Reshaping a minibinder against a Nostocaceae DNA polymerase

The surface covered by the binder was a β-sheet with two accessible edges, bordered by helices and loops, on a DNA-directed DNA polymerase from Nostocaceae. Every structure and change in binding described here was computed from predicted interfaces rather than measured.

Target sequence: MQIANCYVQANRVRKSIGAETSFAQDLSDVGQMLQELEQITKIVEQRLDQHETRGRTLTLKVKFSDYHQITRSKTMLAPISELSTIFEIAKALFESIDLENRSIRLLGISLSNLDNAKQTQAIQLPLFQNGNIIF

Starting minibinder, 64 residues: EEEEIEETETPLDPETEAMFRRYLALLERRGLKGITAYESDEPFPDDYAFYRGYLELLEAEEAQ

In the starting model, the binder's first strand and the following loop ran along target residues Tyr67 to Thr75, while its second strand paired with target Ser16 to Ser22. Two binder helices lay against the sheet between these edges. Each step mutated the best design so far, the current lead, and was judged against it.

Consider first Glu4Tyr. It left predicted binding about the same. The tyrosine kept the first strand's backbone hydrogen bond to target Thr75 and added packing and another hydrogen bond with that residue. These extra contacts brought no clear benefit, so the starting design remained the current lead.

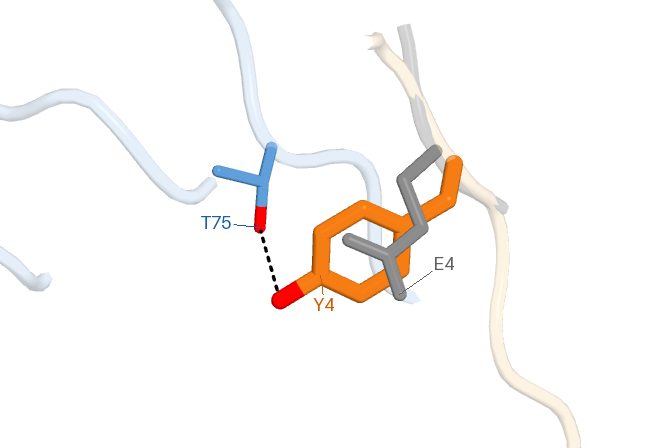
Glu4Tyr beside target Thr75, with the old side chain in gray, the new one in orange and the target in blue. In every panel, a dashed line is a polar contact in that particular model; only those that persist from model to model count as bonds in the text.

Following Lys33Gly, the complex showed impaired predicted binding. The lysine, in the loop before the second strand, had rested against target Thr21 and formed a salt bridge with target Glu36. With glycine, the binder could not be placed reliably. Losing the charge pair and loosening the backbone were both plausible causes, and the mutation was dropped.

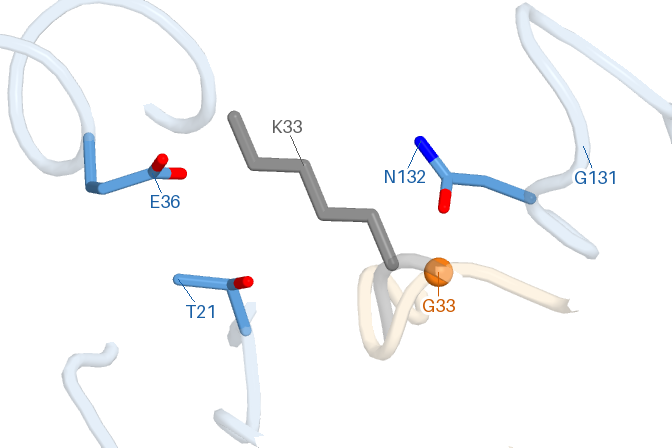
Lys33Gly with target Thr21, Glu36, Gly131 and Asn132.

Leu32Ser + Lys33Arg improved predicted binding. Arginine preserved the salt bridge to target Glu36 but gave up the packing against Thr21. Neither leucine nor serine at binder position 32 touched the target consistently, so the contacts did not explain the gain. The double mutant became the current lead.

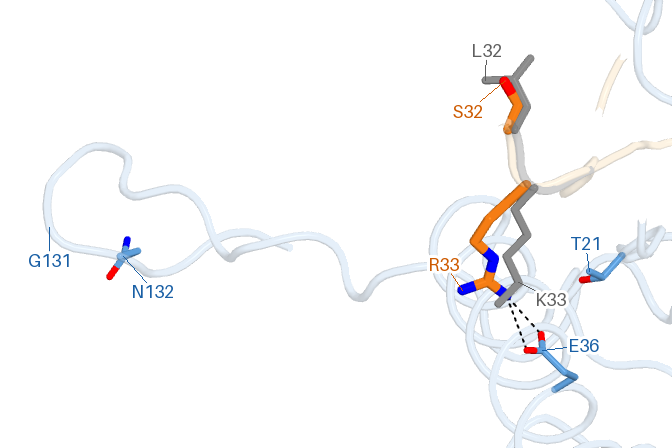
Leu32Ser + Lys33Arg with target Thr21, Glu36, Gly131 and Asn132.

The next step was Arg33Lys. It made little difference to modelled binding. Lysine kept the salt bridge to target Glu36, lay against Thr21 and Phe23, and hydrogen-bonded to Gln39. Either positive side chain apparently served, which hinted that binder Ser32 had contributed to the earlier gain. The current lead kept Arg33.

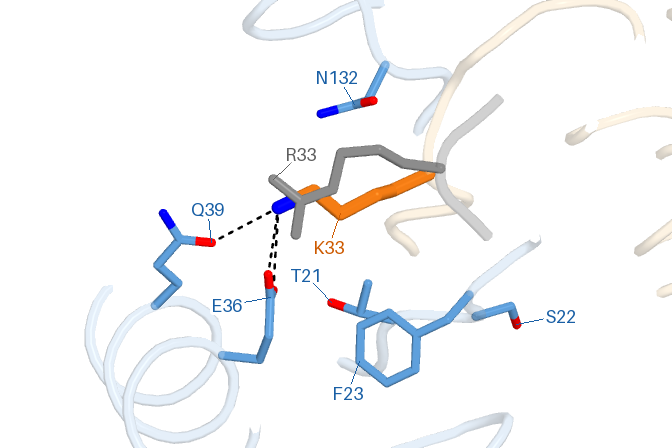
Arg33Lys with target Thr21, Phe23, Glu36 and Gln39.

Following Leu27Tyr + Arg33Gly, predicted binding fell sharply. Leu27, in the first helix, had touched target Ser22, and Arg33 had paired with target Glu36; the mutant had no dependable binding orientation. This echoed the earlier glycine at position 33, although the bulkier tyrosine may have added to the damage. Neither mutation was kept.

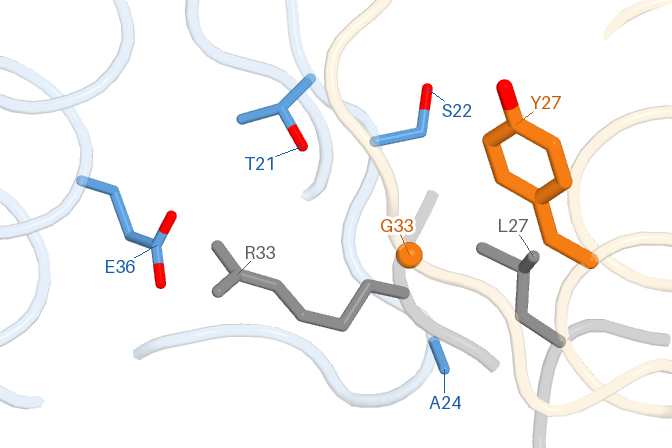
Leu27Tyr + Arg33Gly with target Thr21, Ser22, Ala24 and Glu36.

Tyr38Phe strengthened computed binding. This second-strand residue kept its backbone hydrogen bond to target Gly18 and still lay across Gly18, Ala19 and Glu20, but lost the hydroxyl's hydrogen bond to Glu20. Glycine leaves room on a sheet for a flat ring, and the hydroxyl perhaps did not repay the cost of shedding water. Elsewhere, contacts formed with target Gln39 and Arg47, while the first strand lost contacts with target Lys74 and Thr75. Phe38 was carried forward.

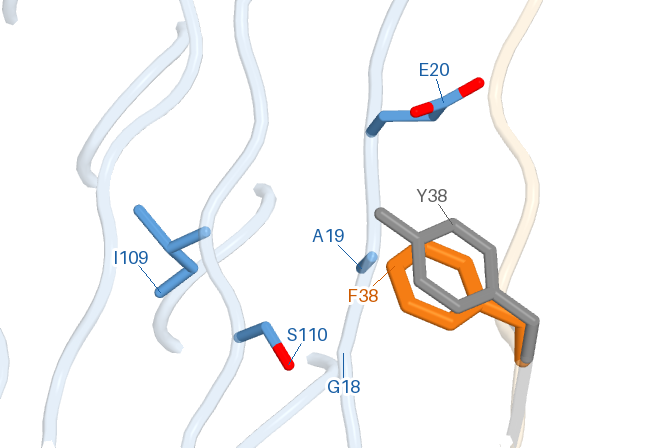
Tyr38Phe with target Gly18, Ala19, Glu20, Ile109 and Ser110.

Now take Glu17Ile. It was predicted to hurt binding. Both side chains reached from the first helix to target Tyr67, but binder Leu12 lost its backbone hydrogen bond to that residue, and binder Glu9 lost its salt bridge to target Arg102. The cost seemed to lie in this neighbouring loop, and renewed first-strand contacts did not offset it. Glu17 stayed.

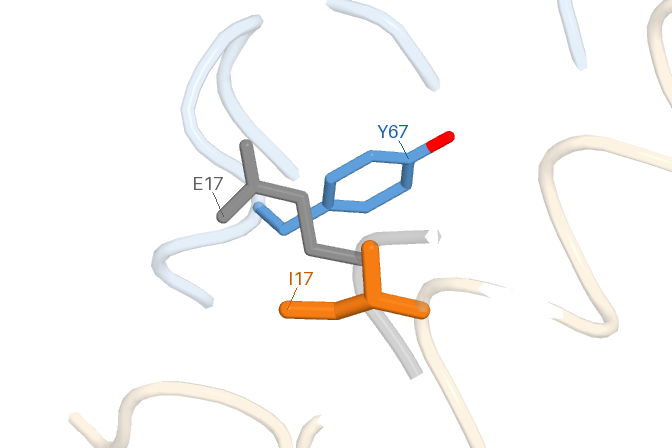
Glu17Ile beside target Tyr67.

After Phe20Leu + Leu27Gln, the complex showed greatly impaired predicted binding. Phe20 had nestled among target Lys63, Tyr67, Arg105 and Leu106, whereas the smaller leucine reached only Arg105. Gln27 gave up the packing against target Ser22, and the whole binder shifted. The first helix probably needed its hydrophobic face to stay seated, though the two effects could not be separated. The pair was discarded.

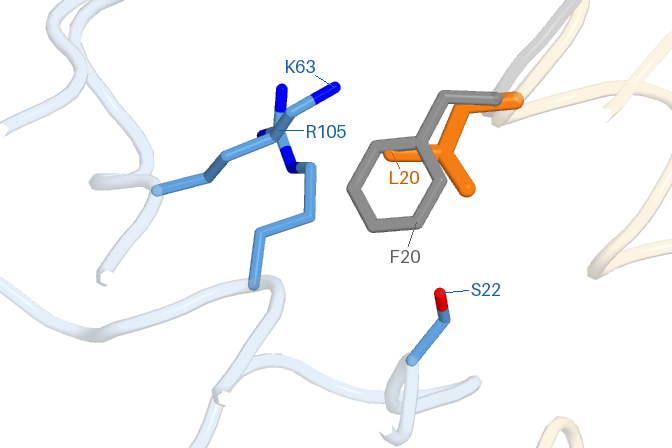
Phe20Leu with target Ser22, Lys63 and Arg105, the old binder superimposed on the new pose.

Leu12Phe weakened modelled binding. The loop leucine had fitted against target Lys63, Tyr67 and Gln69 and made a backbone hydrogen bond to Tyr67. Phenylalanine retained only the packing with Tyr67, and binder Phe20 lost its own contact there. The larger, stiffer ring appeared to fit this shared space poorly, so Leu12 was retained.

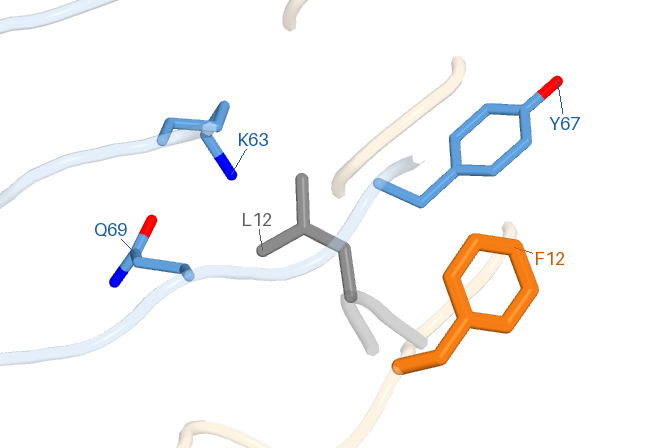
Leu12Phe with target Lys63, Tyr67 and Gln69.

Next came Arg21Phe + Asp41Asn. The pair hurt predicted binding badly. Phe21, in the first helix, touched target Arg105 as well as Tyr67, but binder Glu9, Pro11 and Phe20 lost contacts with target Arg102, His68 and Tyr67, respectively. Loop residue 41 only grazed the target near Lys15, before and after. Crowding around target Tyr67 or removal of a negative charge near a basic patch could have been responsible. Both mutations were dropped.

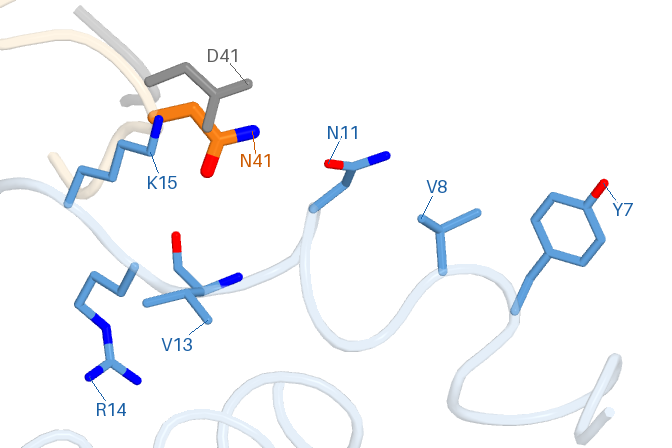
Asp41Asn with target residues including Val13, Arg14 and Lys15.

Following Glu17Gln + Phe38Tyr, computed binding declined. Gln17 still lay against target Tyr67, and Tyr38 regained its hydrogen bond to target Glu20. Because tyrosine had already fared worse than phenylalanine here, the reversal could have accounted for the result, leaving the effect of glutamine uncertain. The current lead was unchanged.

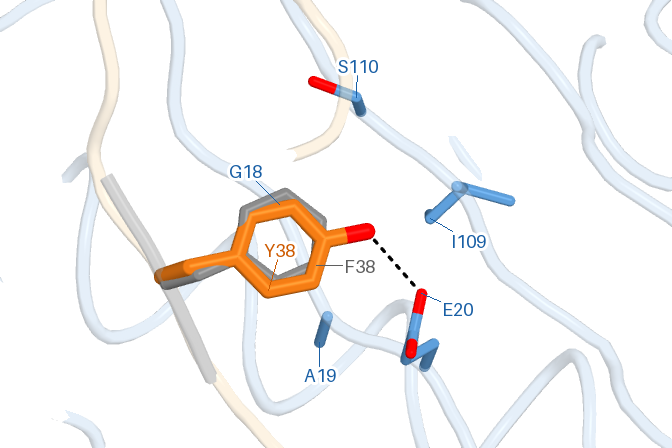
Phe38Tyr with target Gly18, Ala19, Glu20, Ile109 and Ser110.

Glu28Leu + Tyr51Glu greatly weakened predicted binding. Leu28, in the first helix, made closer contact with target Ala24. In the second helix, however, Glu51 lost the tyrosine's hydrogen bond to target Lys63 and put a negative charge near target Glu20. Repulsion was a likely contributor, though untested alone, and the binder loop around Pro11 also lost contacts. The pair was set aside.

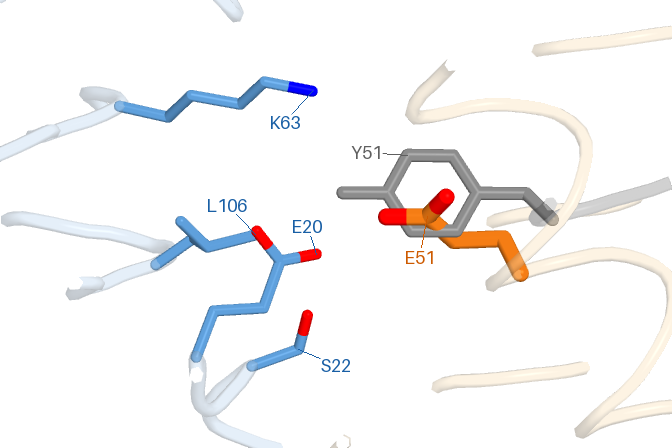
Tyr51Glu with target Glu20, Ser22, Lys63 and Leu106.

Consider Glu17Trp. It reduced modelled binding. Tryptophan lay against target Tyr67, as glutamate had, but binder Leu12 and Phe20 both stopped packing there. The large indole may have displaced its neighbours. As with isoleucine, a more hydrophobic residue preserved its own contact while others nearby were lost, and Glu17 was again retained.

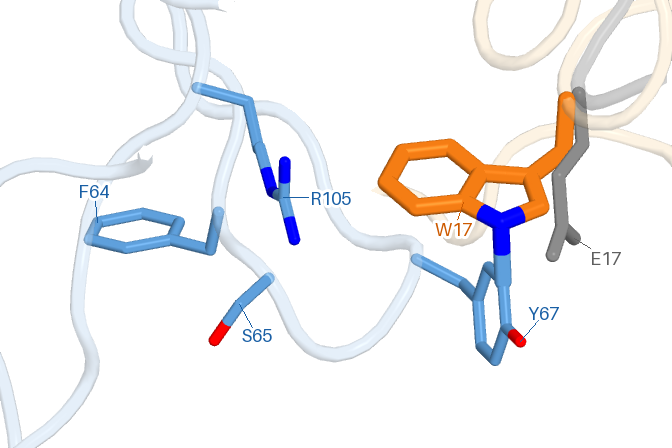
Glu17Trp with target Phe64, Ser65, Tyr67 and Arg105.

Following Glu1Gln + Thr36Arg, the complex showed improved predicted binding. Arg36 kept the second strand's backbone hydrogen bond to target Glu20 and added packing and a salt bridge with the same residue. Gln1 merely brushed target Leu77, against which glutamate had packed. The cross-strand charge pair was the likelier source of the gain, but neither mutation was tried alone. Both entered the current lead.

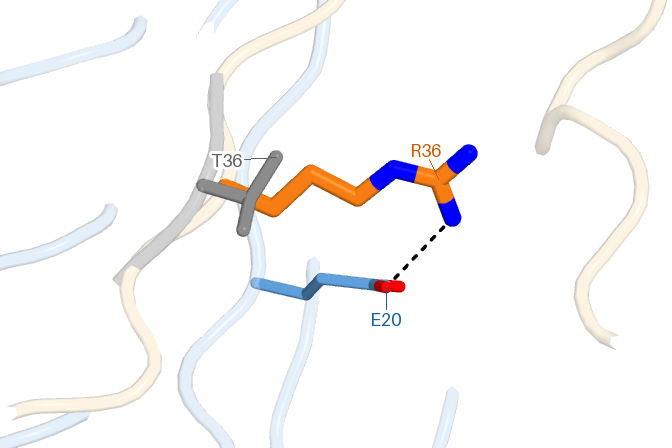
Thr36Arg beside target Glu20.

Asp41Glu + Tyr54Leu severely weakened computed binding. In the current lead, Asp41 formed a salt bridge with target Arg12, which the longer glutamate lost despite having the same charge. Leu54, in the second helix, exchanged a hydrogen bond to target Asn132 for packing against Pro126 and Phe135. Either lost polar contact might have mattered, as might the loosened hold of binder Glu9 and Pro11. Neither mutation was kept.

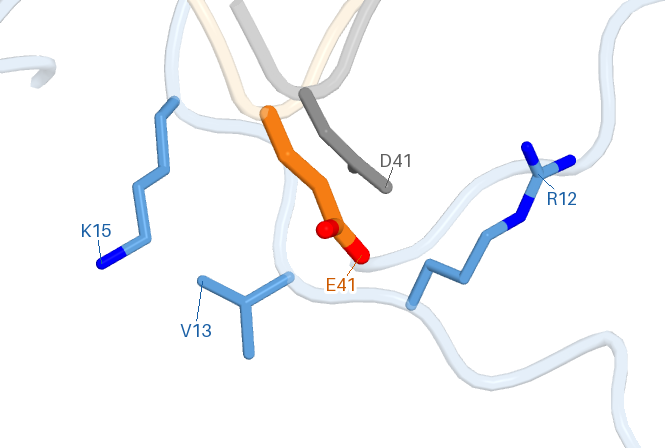
Asp41Glu with target Arg12, Val13 and Lys15.

Another step introduced Pro11Arg + Tyr54His. It was predicted to hurt binding. Arg11 still touched target His68, but His54 lost the hydrogen bond to target Asn132 and found no lasting replacement. Removing proline may also have relaxed the loop, where binder Leu12 lost its packing against target Gln69. The causes remained entangled, and the pair was dropped.

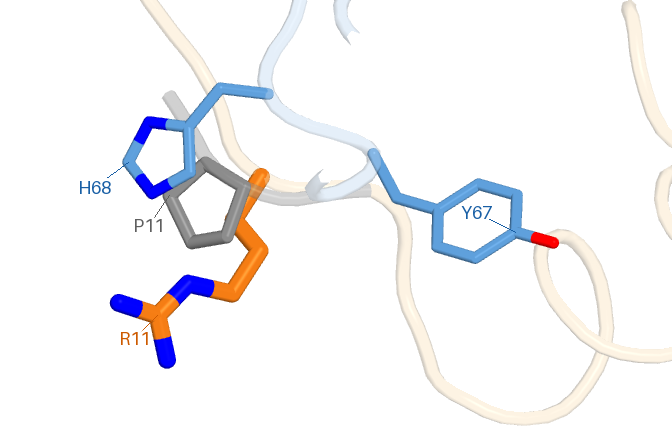
Pro11Arg with target Tyr67 and His68.

The best design overall carried Glu1Gln + Leu32Ser + Lys33Arg + Thr36Arg + Tyr38Phe. Its predicted binding was far better than that of the starting design, and its interface was modelled with confidence.

Final sequence: QEEEIEETETPLDPETEAMFRRYLALLERRGSRGIRAFESDEPFPDDYAFYRGYLELLEAEEAQ

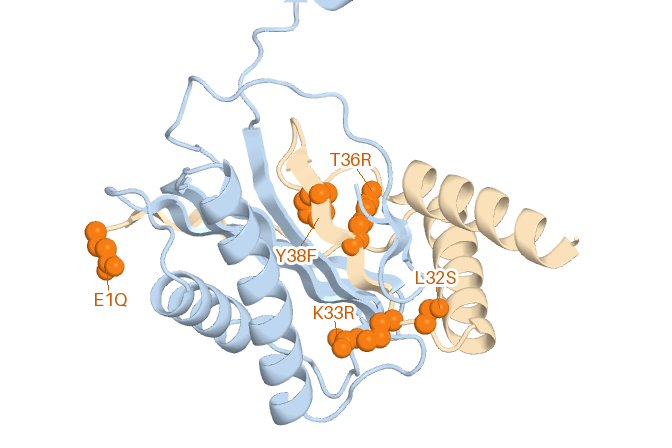
The whole final complex, with the target in pale blue, the binder in pale orange and the side chains that differ from the start as orange spheres.

Taken together, the predictions favored a binder that paired a strand with the target edge from Lys15 to Ser22 and complemented the nearby charges. That meant lysine or arginine at binder position 33 for target Glu36, probably arginine at 36 for target Glu20, and phenylalanine rather than tyrosine at 38, over target Gly18. Binder Glu39 and Asp47 also formed salt bridges, and Phe44 lay on the sheet, although these three were never varied.

Around target Tyr67, the predictions favored keeping binder Leu12, Glu17 and the aromatic Phe20 fitted together, with Glu9 reaching target Arg102. Paired mutations gave more tentative support to binder Pro11, Arg21, a hydrophobic Leu27, the short acidic Asp41, and hydrogen-bonding tyrosines at 51 and 54. The changes to avoid were glycine at 33, a large ring at 12, bulky hydrophobic residues at 17, and probably an added negative charge near target Glu20. Extra contacts along the binder's first strand brought no evident predicted benefit.